# Antibody variants against the repressor NsrR

The target is the HTH-type transcriptional repressor NsrR from Alphaproteobacteria.

Target sequence: MRLTSFTDYGLRMLMRMAGAPSHSFSTAELSEEFGLSRNHLAKIMQRLARAGLITTRRGGGGGALLARPADEIRLGAVVRVLEDGQSLVECLSEGGGACTLDGRCRLKTRLRAAEATFLADLDRSTLADIALVPSAAE

Starting antibody Fv, with each chain numbered sequentially: VH: QVELVQSGAEVKKPGESLKISCKGSGYTFTDYDIGWVRQAPGKGLEWMGEIDPQSGSAWYSPSFQGQVTISADKSISTAYLQWSSLKASDTAMYYCAREGLDEIVLAYWGQGTLVTVSS VL: DIALTQPASVSGSPGQSITISCTGTSSDDISDMDISWYQQHPGKAPKLMIYEDSKRPSGVSNRFSGSKSGNTASLTISGLQAEDEADYYCSSYDGSSWVYVFGGGTKLTVL

Modelled complex:
Amino acid sequence: MRLTSFTDYGLRMLMRMAGAPSHSFSTAELSEEFGLSRNHLAKIMQRLARAGLITTRRGGGGGALLARPADEIRLGAVVRVLEDGQSLVECLSEGGGACTLDGRCRLKTRLRAAEATFLADLDRSTLADIALVPSAAE
Amino acid sequence: QVELVQSGAEVKKPGESLKISCKGSGYTFTDYDIGWVRQAPGKGLEWMGEIDPQSGSAWYSPSFQGQVTISADKSISTAYLQWSSLKASDTAMYYCAREGLDEIVLAYWGQGTLVTVSS
Amino acid sequence: DIALTQPASVSGSPGQSITISCTGTSSDDISDMDISWYQQHPGKAPKLMIYEDSKRPSGVSNRFSGSKSGNTASLTISGLQAEDEADYYCSSYDGSSWVYVFGGGTKLTVL
Repeated sequence: MRLTSFTDYGLRMLMRMAGAPSHSFSTAELSEEFGLSRNHLAKIMQRLARAGLITTRRGGGGGALLARPADEIRLGAVVRVLEDGQSLVECLSEGGGACTLDGRCRLKTRLRAAEATFLADLDRSTLADIALVPSAAE
Repeated sequence: QVELVQSGAEVKKPGESLKISCKGSGYTFTDYDIGWVRQAPGKGLEWMGEIDPQSGSAWYSPSFQGQVTISADKSISTAYLQWSSLKASDTAMYYCAREGLDEIVLAYWGQGTLVTVSS
Repeated sequence: DIALTQPASVSGSPGQSITISCTGTSSDDISDMDISWYQQHPGKAPKLMIYEDSKRPSGVSNRFSGSKSGNTASLTISGLQAEDEADYYCSSYDGSSWVYVFGGGTKLTVL
């Protein structure tokens, strides 16, 4: 099981936003920071905005902020949004993928349960738990 | 084999409504956005908008916002482009295209639907 | 918003190499963006030839190559053949309005 690079960079973007919740992040700024094309970052922002996880400013400067407090955003919910309903396991996509057996496929049932458990485990954490914040002064 | 099959050519009069279709096969339809591209006779390509077939959420180019409706029926793996009132300037070839997941491209294209609007 | 500028036409003889340019409106706007190229024969749908500036999809001849330097992307076709006669479009994604943008297109004539 492997998350897409789209999801990896989407999580990084959200971690950065969670660490500076009052800063409006632009695609140009994040492109320079992450070394990723503005195209990728813009598409990630669009998907997050469609899902209500960020708000963006149209026209002029652009930029994005979290739409909800980071401690209210579950990681499994983020992964579901960024994977856009894709099965995390090939067999669970498109009527079975490599697993072409009918509805009696015990492998397909087991893999579906594992996928659900993976997402449920991520839902035990929030975006606040993984935010990129400065270390506290010690 | 990824394939996008569009509905047949249409000849319409100004003021009529129209809904054209794009059926996807050979992949999981709900995993990929479907975009619509216009090409007026003898002109270039213009991206009109896209839809996420999983959620039904559509997004439009500013030039086409309010001019068309993009929709999908995921139960039959079909996206639609719809006008409530056609104009002569809507005469064009209309393509659907499957967008990439990680690559920001229009990777697979339908054969096109010619829409002719004349009095 | 980004705009992509292409020459209206280019021509070459069979066996030659030709280059089609695609230039952004600002010197830095496309340098950190991915440029794709599409081929369109008359009456046919466009076909993706190059993505991420220089990558070829499976099934596209290695006679087609892409590059980008600063604010200019280029499509180079080596060993020109009659079947290469088509319209060519560059494209990118404009994040300020979340839209795909196409260049105006270049008609390639093979003489």

All structures here are computed models, and every binding outcome is predicted from them rather than measured.

## Around target Asn39 and Lys43

What does the swap Tyr100Thr do in light-chain CDR-L3, where the tyrosine grazes target Lys43?

The variant is far inferior by the score to the starting design, which remains the baseline. No reliable complex emerges. So slight a contact does not explain the loss, though the ring may support neighboring loops.

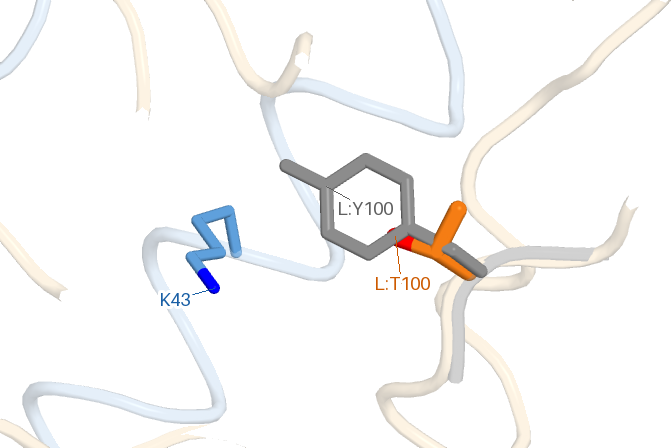
Light-chain Tyr100Thr is laid onto the baseline pose near target Lys43, with the old side chain gray, the new one orange and the target blue. In every panel, a dashed line is a polar contact in that particular model; the text counts only contacts that most of the models share.

What if heavy-chain Ser57Gln is paired with light-chain Tyr93Asn? The serine brushes target Arg50, while the tyrosine lies against target Asn39, Ala42 and Lys43 and hydrogen-bonds to Gln46.

By the score, this pair is much inferior, and its placement on the target is uncertain. Asparagine probably cannot cover the helix as the ring does, although the trial does not separate the swaps.

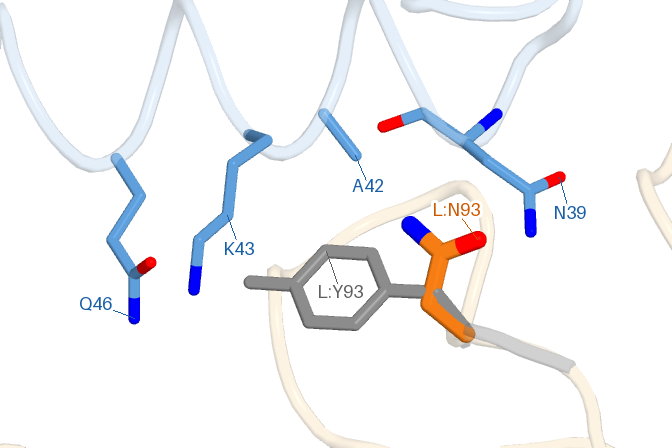
Light-chain Tyr93Asn is overlaid on the baseline pose beside target Asn39, Ala42, Lys43 and Gln46.

How do heavy-chain Ile104Gln and light-chain Ser92His fare together? The isoleucine rests on target Asn39, His40 and Lys43, and the serine hydrogen-bonds to Asn39.

They prove greatly inferior by the score, with no dependable pose to inspect. A polar amide may replace the isoleucine's packing poorly, or histidine may crowd target Asn39.

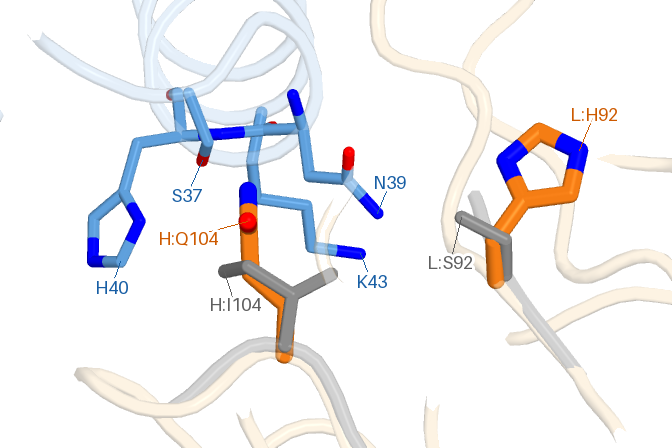
Heavy-chain Ile104Gln and light-chain Ser92His are placed on the baseline pose with target Ser37, Asn39, His40 and Lys43.

## The surface from target Arg38 to His40

What comes of light-chain Asp32Asn with Gly95Asp? In CDR-L1, Asp32 meets target Arg38 through packing, a salt bridge and a backbone hydrogen bond; in CDR-L3, Gly95 skims target Ala42.

The result is superior by the score, and both swaps enter the baseline. Light-chain Asn32 keeps the packing and backbone bond, while the salt bridge passes to light-chain Asp95, which also lies against target Arg38 and Thr27 and hydrogen-bonds to the latter. Elsewhere, heavy-chain Ser57 gains a hydrogen bond to target Arg50, and light-chain Asp29 loses its backbone bond to target Arg38. The negative charge may be better placed in CDR-L3, but either swap could contribute.

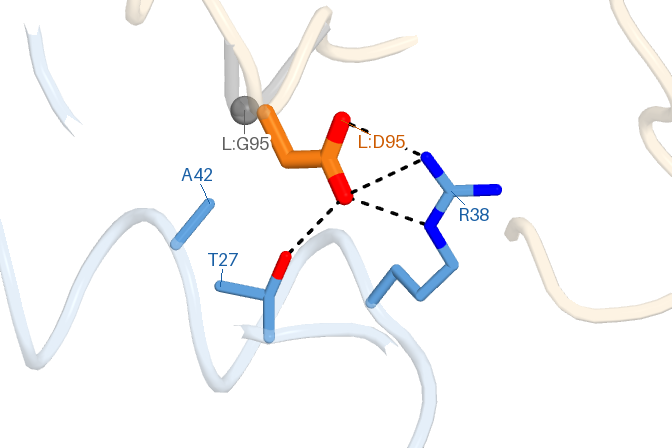
Light-chain Gly95Asp appears with target Thr27, Arg38 and Ala42.

What happens when light-chain Asp95Glu lengthens that side chain, alongside heavy-chain Ser57Arg and Asp102Ser? Heavy-chain Ser57 hydrogen-bonds to target Arg50, and the backbone of heavy-chain Asp102 bonds to target His40.

This combination is far inferior by the score and yields no trustworthy binding geometry. Glutamate may overreach the aspartate's site, and the new arginine may repel target Arg50; the cause is unresolved.

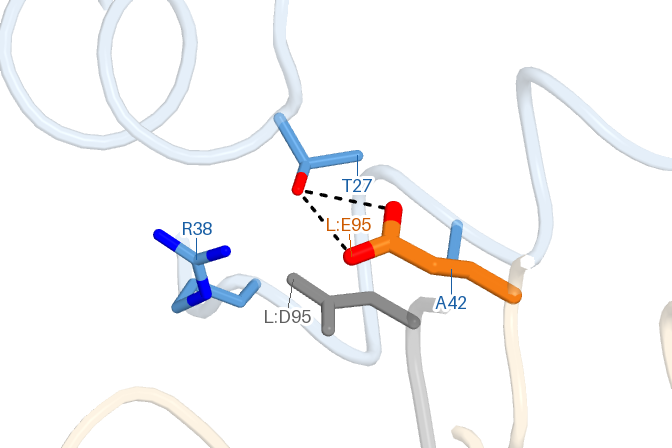
Light-chain Asp95Glu is shown near target Thr27, Arg38 and Ala42.

And what of light-chain Asp95Val alone, at the same contact with target Thr27 and Arg38?

Valine is markedly inferior by the score, and the model cannot place the antibody with confidence. Its branched, nonpolar side chain offers neither a salt bridge nor a hydrogen bond, suggesting that aspartate's polar contacts matter in this baseline.

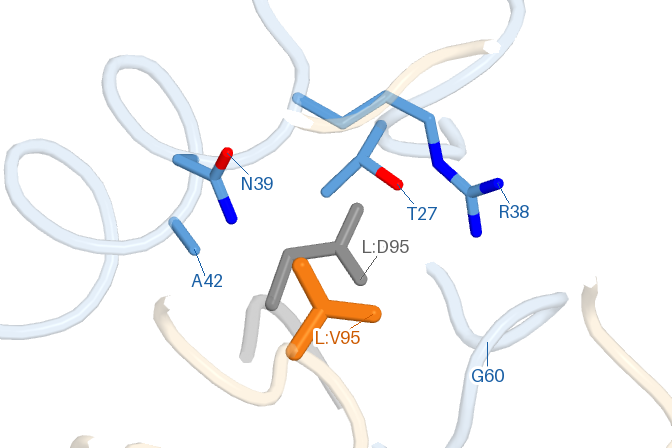
Light-chain Asp95Val sits among target Thr27, Arg38, Asn39, Ala42 and Gly60.

How does CDR-H3 respond to heavy-chain Leu101Val, Asp102Ile and Ile104Tyr? The leucine touches target Gln86, the aspartate's backbone bonds to target His40, and the isoleucine covers target Asn39, His40 and Lys43.

The score rates this trial far inferior. Heavy-chain Val101 and Ile102 make no lasting target contact, while Tyr104 leans on target Phe6, His40 and Lys43. Heavy-chain Asp33 loses its salt bridge to target Lys43, so the reshaped loop may disturb nearby charge pairing.

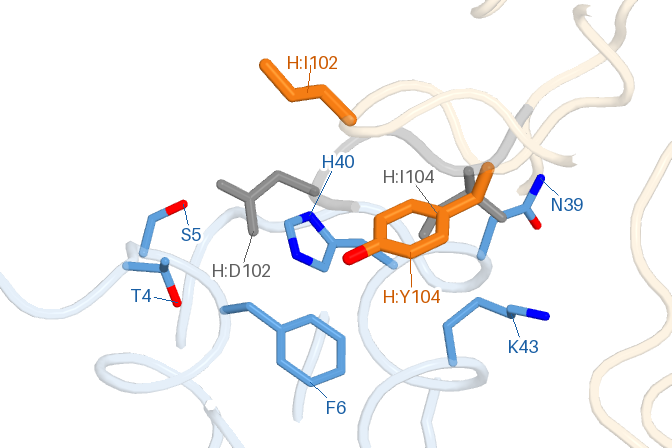
Heavy-chain Ile104Tyr and Asp102Ile are drawn with target Phe6, Asn39, His40 and Lys43.

What follows from light-chain Met33His, where the CDR-L1 methionine lies against target Arg38?

Histidine is superior by the score and joins the baseline. Its ring contacts both target Arg38 and Asn39, and light-chain Asp95 now touches target Ala42. A compact polar ring plausibly fits this polar surface better than a flexible, nonpolar methionine.

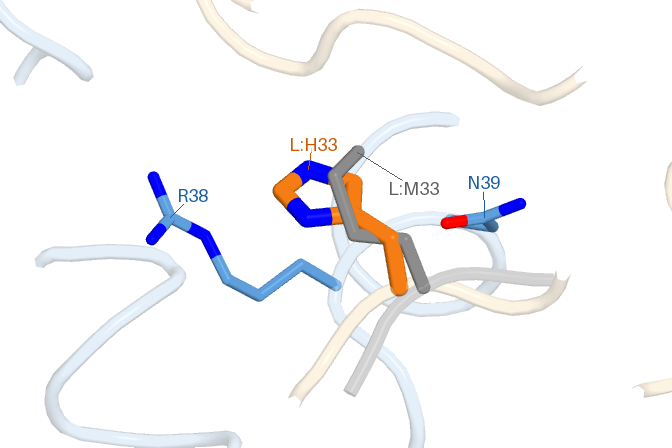
Light-chain Met33His is seen beside target Arg38 and Asn39.

## The target's Phe6 patch, Glu94 loop and Lys43–Arg50 helix

What is the effect of heavy-chain Thr30His, Ser55Asp and Asp102Trp? The threonine grazes target Asp84 and Glu94, and the serine has no persistent target partner. The aspartate hydrogen-bonds to the backbone of target Phe6 and, through its own backbone, to His40.

Together they are superior by the score, and all three are carried forward. Heavy-chain Trp102 keeps the His40 bond and spreads across target Ser5, Phe6, Tyr9, Leu36 and His40. Heavy-chain His30 meets target Glu94, while heavy-chain Asp55 finds no steady contact. Heavy-chain Gln54 and light-chain Asp95 gain bonds to the target backbone at Asp84 and Gly61, respectively, as heavy-chain Ser57 loses its bonds to target Arg50. Covering a largely hydrophobic patch is a likely benefit, though this trial does not isolate it.

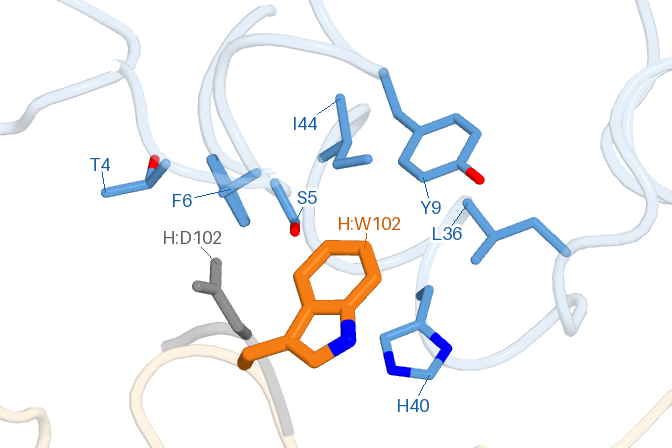
Heavy-chain Asp102Trp is shown with target residues including Ser5, Phe6, Tyr9, Leu36 and His40.

Where does heavy-chain Thr28Trp leave the design, given that this CDR-H1 threonine touches target Glu94?

It is about level by the score, so the baseline keeps threonine. Tryptophan reaches target Gly95 as well as Glu94, but this loop probably offers little nonpolar surface to bury.

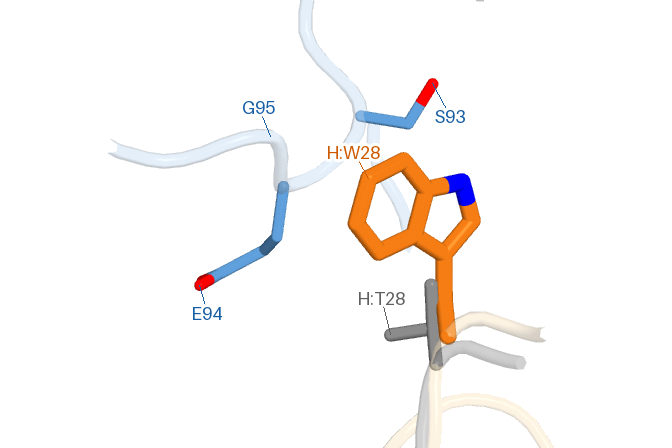
Heavy-chain Thr28Trp lies near target Ser93, Glu94 and Gly95.

What about heavy-chain Glu50Asp in CDR-H2, where glutamate forms salt bridges with target Lys43 and Arg50 and hydrogen-bonds to Gln46?

The shorter acid is far inferior by the score. Of those partners it keeps only Arg50, and several light-chain contacts lapse, including the bond from Ser92 to target Asn39. With the charge unchanged, reach appears to be what is missing.

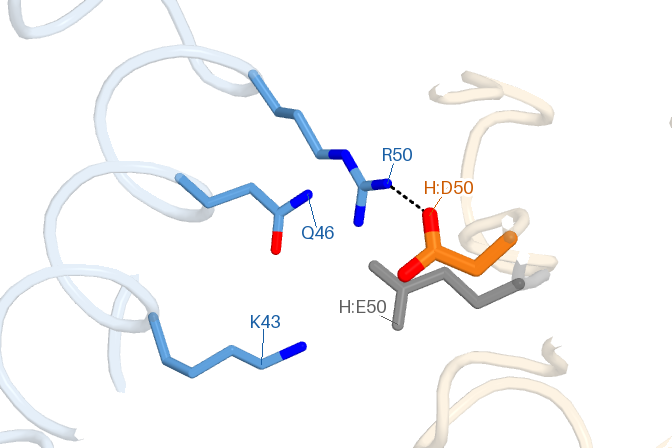
Heavy-chain Glu50Asp faces target Lys43, Gln46 and Arg50.

How does heavy-chain Trp102Phe compare, exchanging the ring that covers target Ser5, Phe6, Tyr9, Leu36 and His40?

By the score, phenylalanine is greatly inferior. It retains the backbone bond to target His40 but lies against only Thr4 and Phe6, and the bonds to the target backbone at Asp84 and Gly61 disappear. This single swap suggests that the patch needs tryptophan's breadth, beyond aromatic character alone.

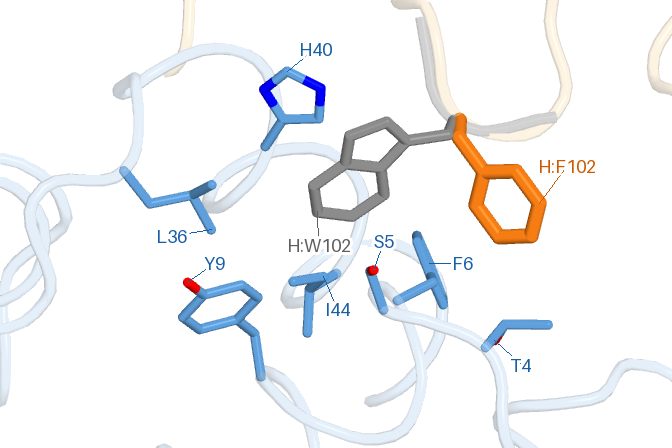
Heavy-chain Trp102Phe appears with target residues including Thr4, Phe6, Tyr9, Leu36 and His40.

What if heavy-chain Trp102Leu occupies that patch, while heavy-chain Asp52His replaces an acid close to the like-charged target Asp84?

The pair comes out far inferior by the score. Histidine hydrogen-bonds to target Asp84 and touches Arg47; leucine contacts target Phe6, His40 and Ile44. However, heavy-chain Asp33 and Glu50 both lose their salt bridges to target Lys43. Any relief of repulsion seems outweighed by those losses and the reduced coverage of the patch.

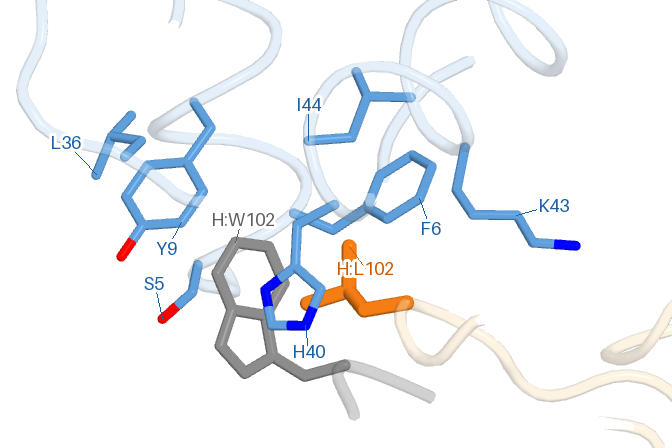
Heavy-chain Trp102Leu is drawn among target residues including Phe6, Tyr9, His40, Lys43 and Ile44.

## Polar contacts along the target's helix and loops

What results from light-chain Asp34Tyr with Ser92Asp? The aspartate hydrogen-bonds to target Ser37, and both its backbone and the serine bond to target Asn39.

This variant is much inferior by the score. The Asn39 bonds survive, but tyrosine trades the Ser37 bond for packing against target Ser37 and His40. Heavy-chain Asp33 and Glu50 again lose their bridges to target Lys43, perhaps because added bulk or relocated charge shifts the interface.

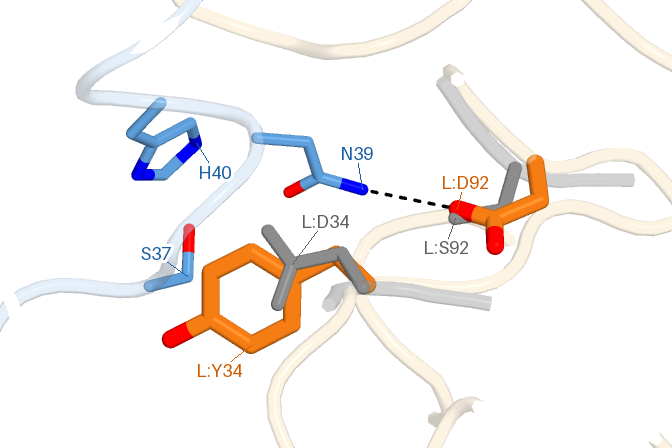
Light-chain Asp34Tyr and Ser92Asp are shown with target Ser37, Asn39 and His40.

How do heavy-chain His30Arg and Ser57Trp perform, where histidine rests on target Glu94 and serine brushes target Arg50?

The score finds them roughly equal to the baseline, which stands. Arginine forms a salt bridge with target Glu94, and tryptophan lies over target Gln46 and Arg50. Heavy-chain Asp52 and Asp55 now pair with target Arg50, but heavy-chain Glu50 loses its bonds to that residue and to target Gln46. The gains and losses plausibly cancel.

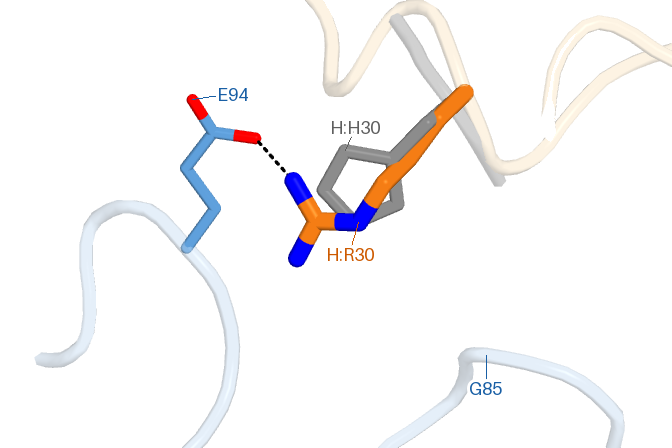
Heavy-chain His30Arg is pictured with target Gly85 and Glu94.

What changes with heavy-chain Ser57Gln plus light-chain Ser92Thr and Ser96Asp? The first serine skims target Arg50, the second hydrogen-bonds to target Asn39, and the third touches target Arg58 and bonds backbone to backbone with Gly59.

The trial is essentially tied by the score, and its swaps are not kept. Glutamine still hardly reaches target Arg50, threonine preserves the Asn39 bond, and aspartate keeps the backbone bond while losing the Arg58 contact. Retaining those hydrogen bonds may explain the tolerance.

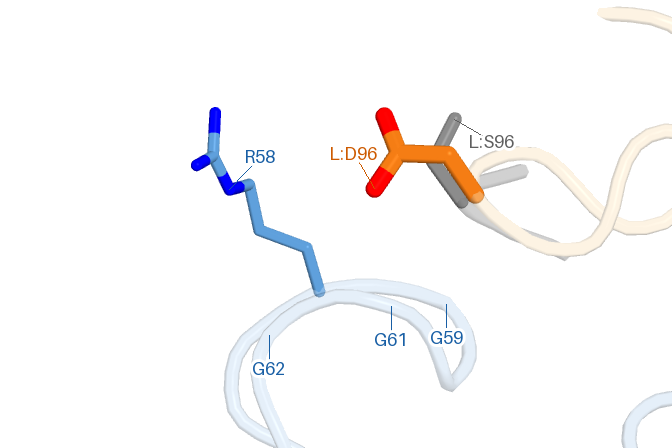
Light-chain Ser96Asp appears beside target Arg58, Gly59, Gly61 and Gly62.

## The whole interface

The best design carries light-chain Asp32Asn, Met33His and Gly95Asp with heavy-chain Thr30His, Ser55Asp and Asp102Trp. It is far superior to the start by the score, and its interface is predicted with confidence.

Final sequence: VH: QVELVQSGAEVKKPGESLKISCKGSGYTFHDYDIGWVRQAPGKGLEWMGEIDPQDGSAWYSPSFQGQVTISADKSISTAYLQWSSLKASDTAMYYCAREGLWEIVLAYWGQGTLVTVSS VL: DIALTQPASVSGSPGQSITISCTGTSSDDISNHDISWYQQHPGKAPKLMIYEDSKRPSGVSNRFSGSKSGNTASLTISGLQAEDEADYYCSSYDDSSWVYVFGGGTKLTVL

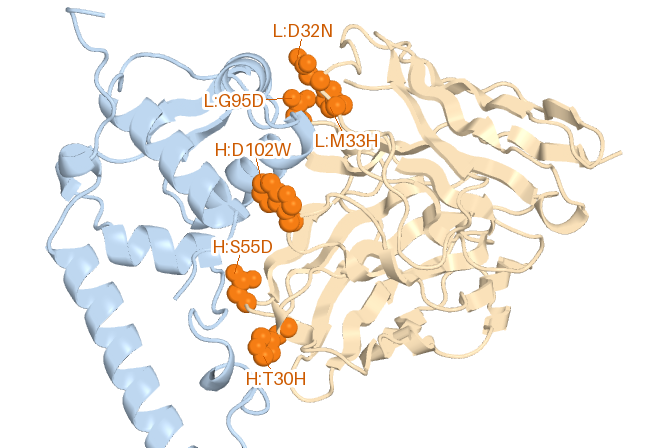
The final complex shows the target in pale blue and the antibody in pale orange, with side chains that differ from the start as orange spheres.

What does this target want from a binder?

On the heavy chain, the predictions favor a broad tryptophan at 102 over target Phe6, Tyr9 and Leu36, with Ile104 against the adjacent helix. They also favor heavy-chain acids at 33, 50 and 99 around target Lys43, with glutamate's length at 50 to reach target Gln46 and Arg50 as well.

On the light chain, they favor aspartate at 95 for target Thr27 and Arg38, histidine at 33, and small hydrogen-bonding residues at 34 and 92 near target Ser37 and Asn39. Light-chain Tyr93 and Trp98 supply aromatic packing, though the latter is never varied, and light-chain Tyr100 is worth keeping despite its slight contact.

The predictions argue against shrinking heavy-chain Trp102 or Glu50, putting valine at light-chain 95, or giving up salt bridges to target Lys43 for contacts elsewhere. Extra bulk beside target Glu94 brings no clear predicted gain.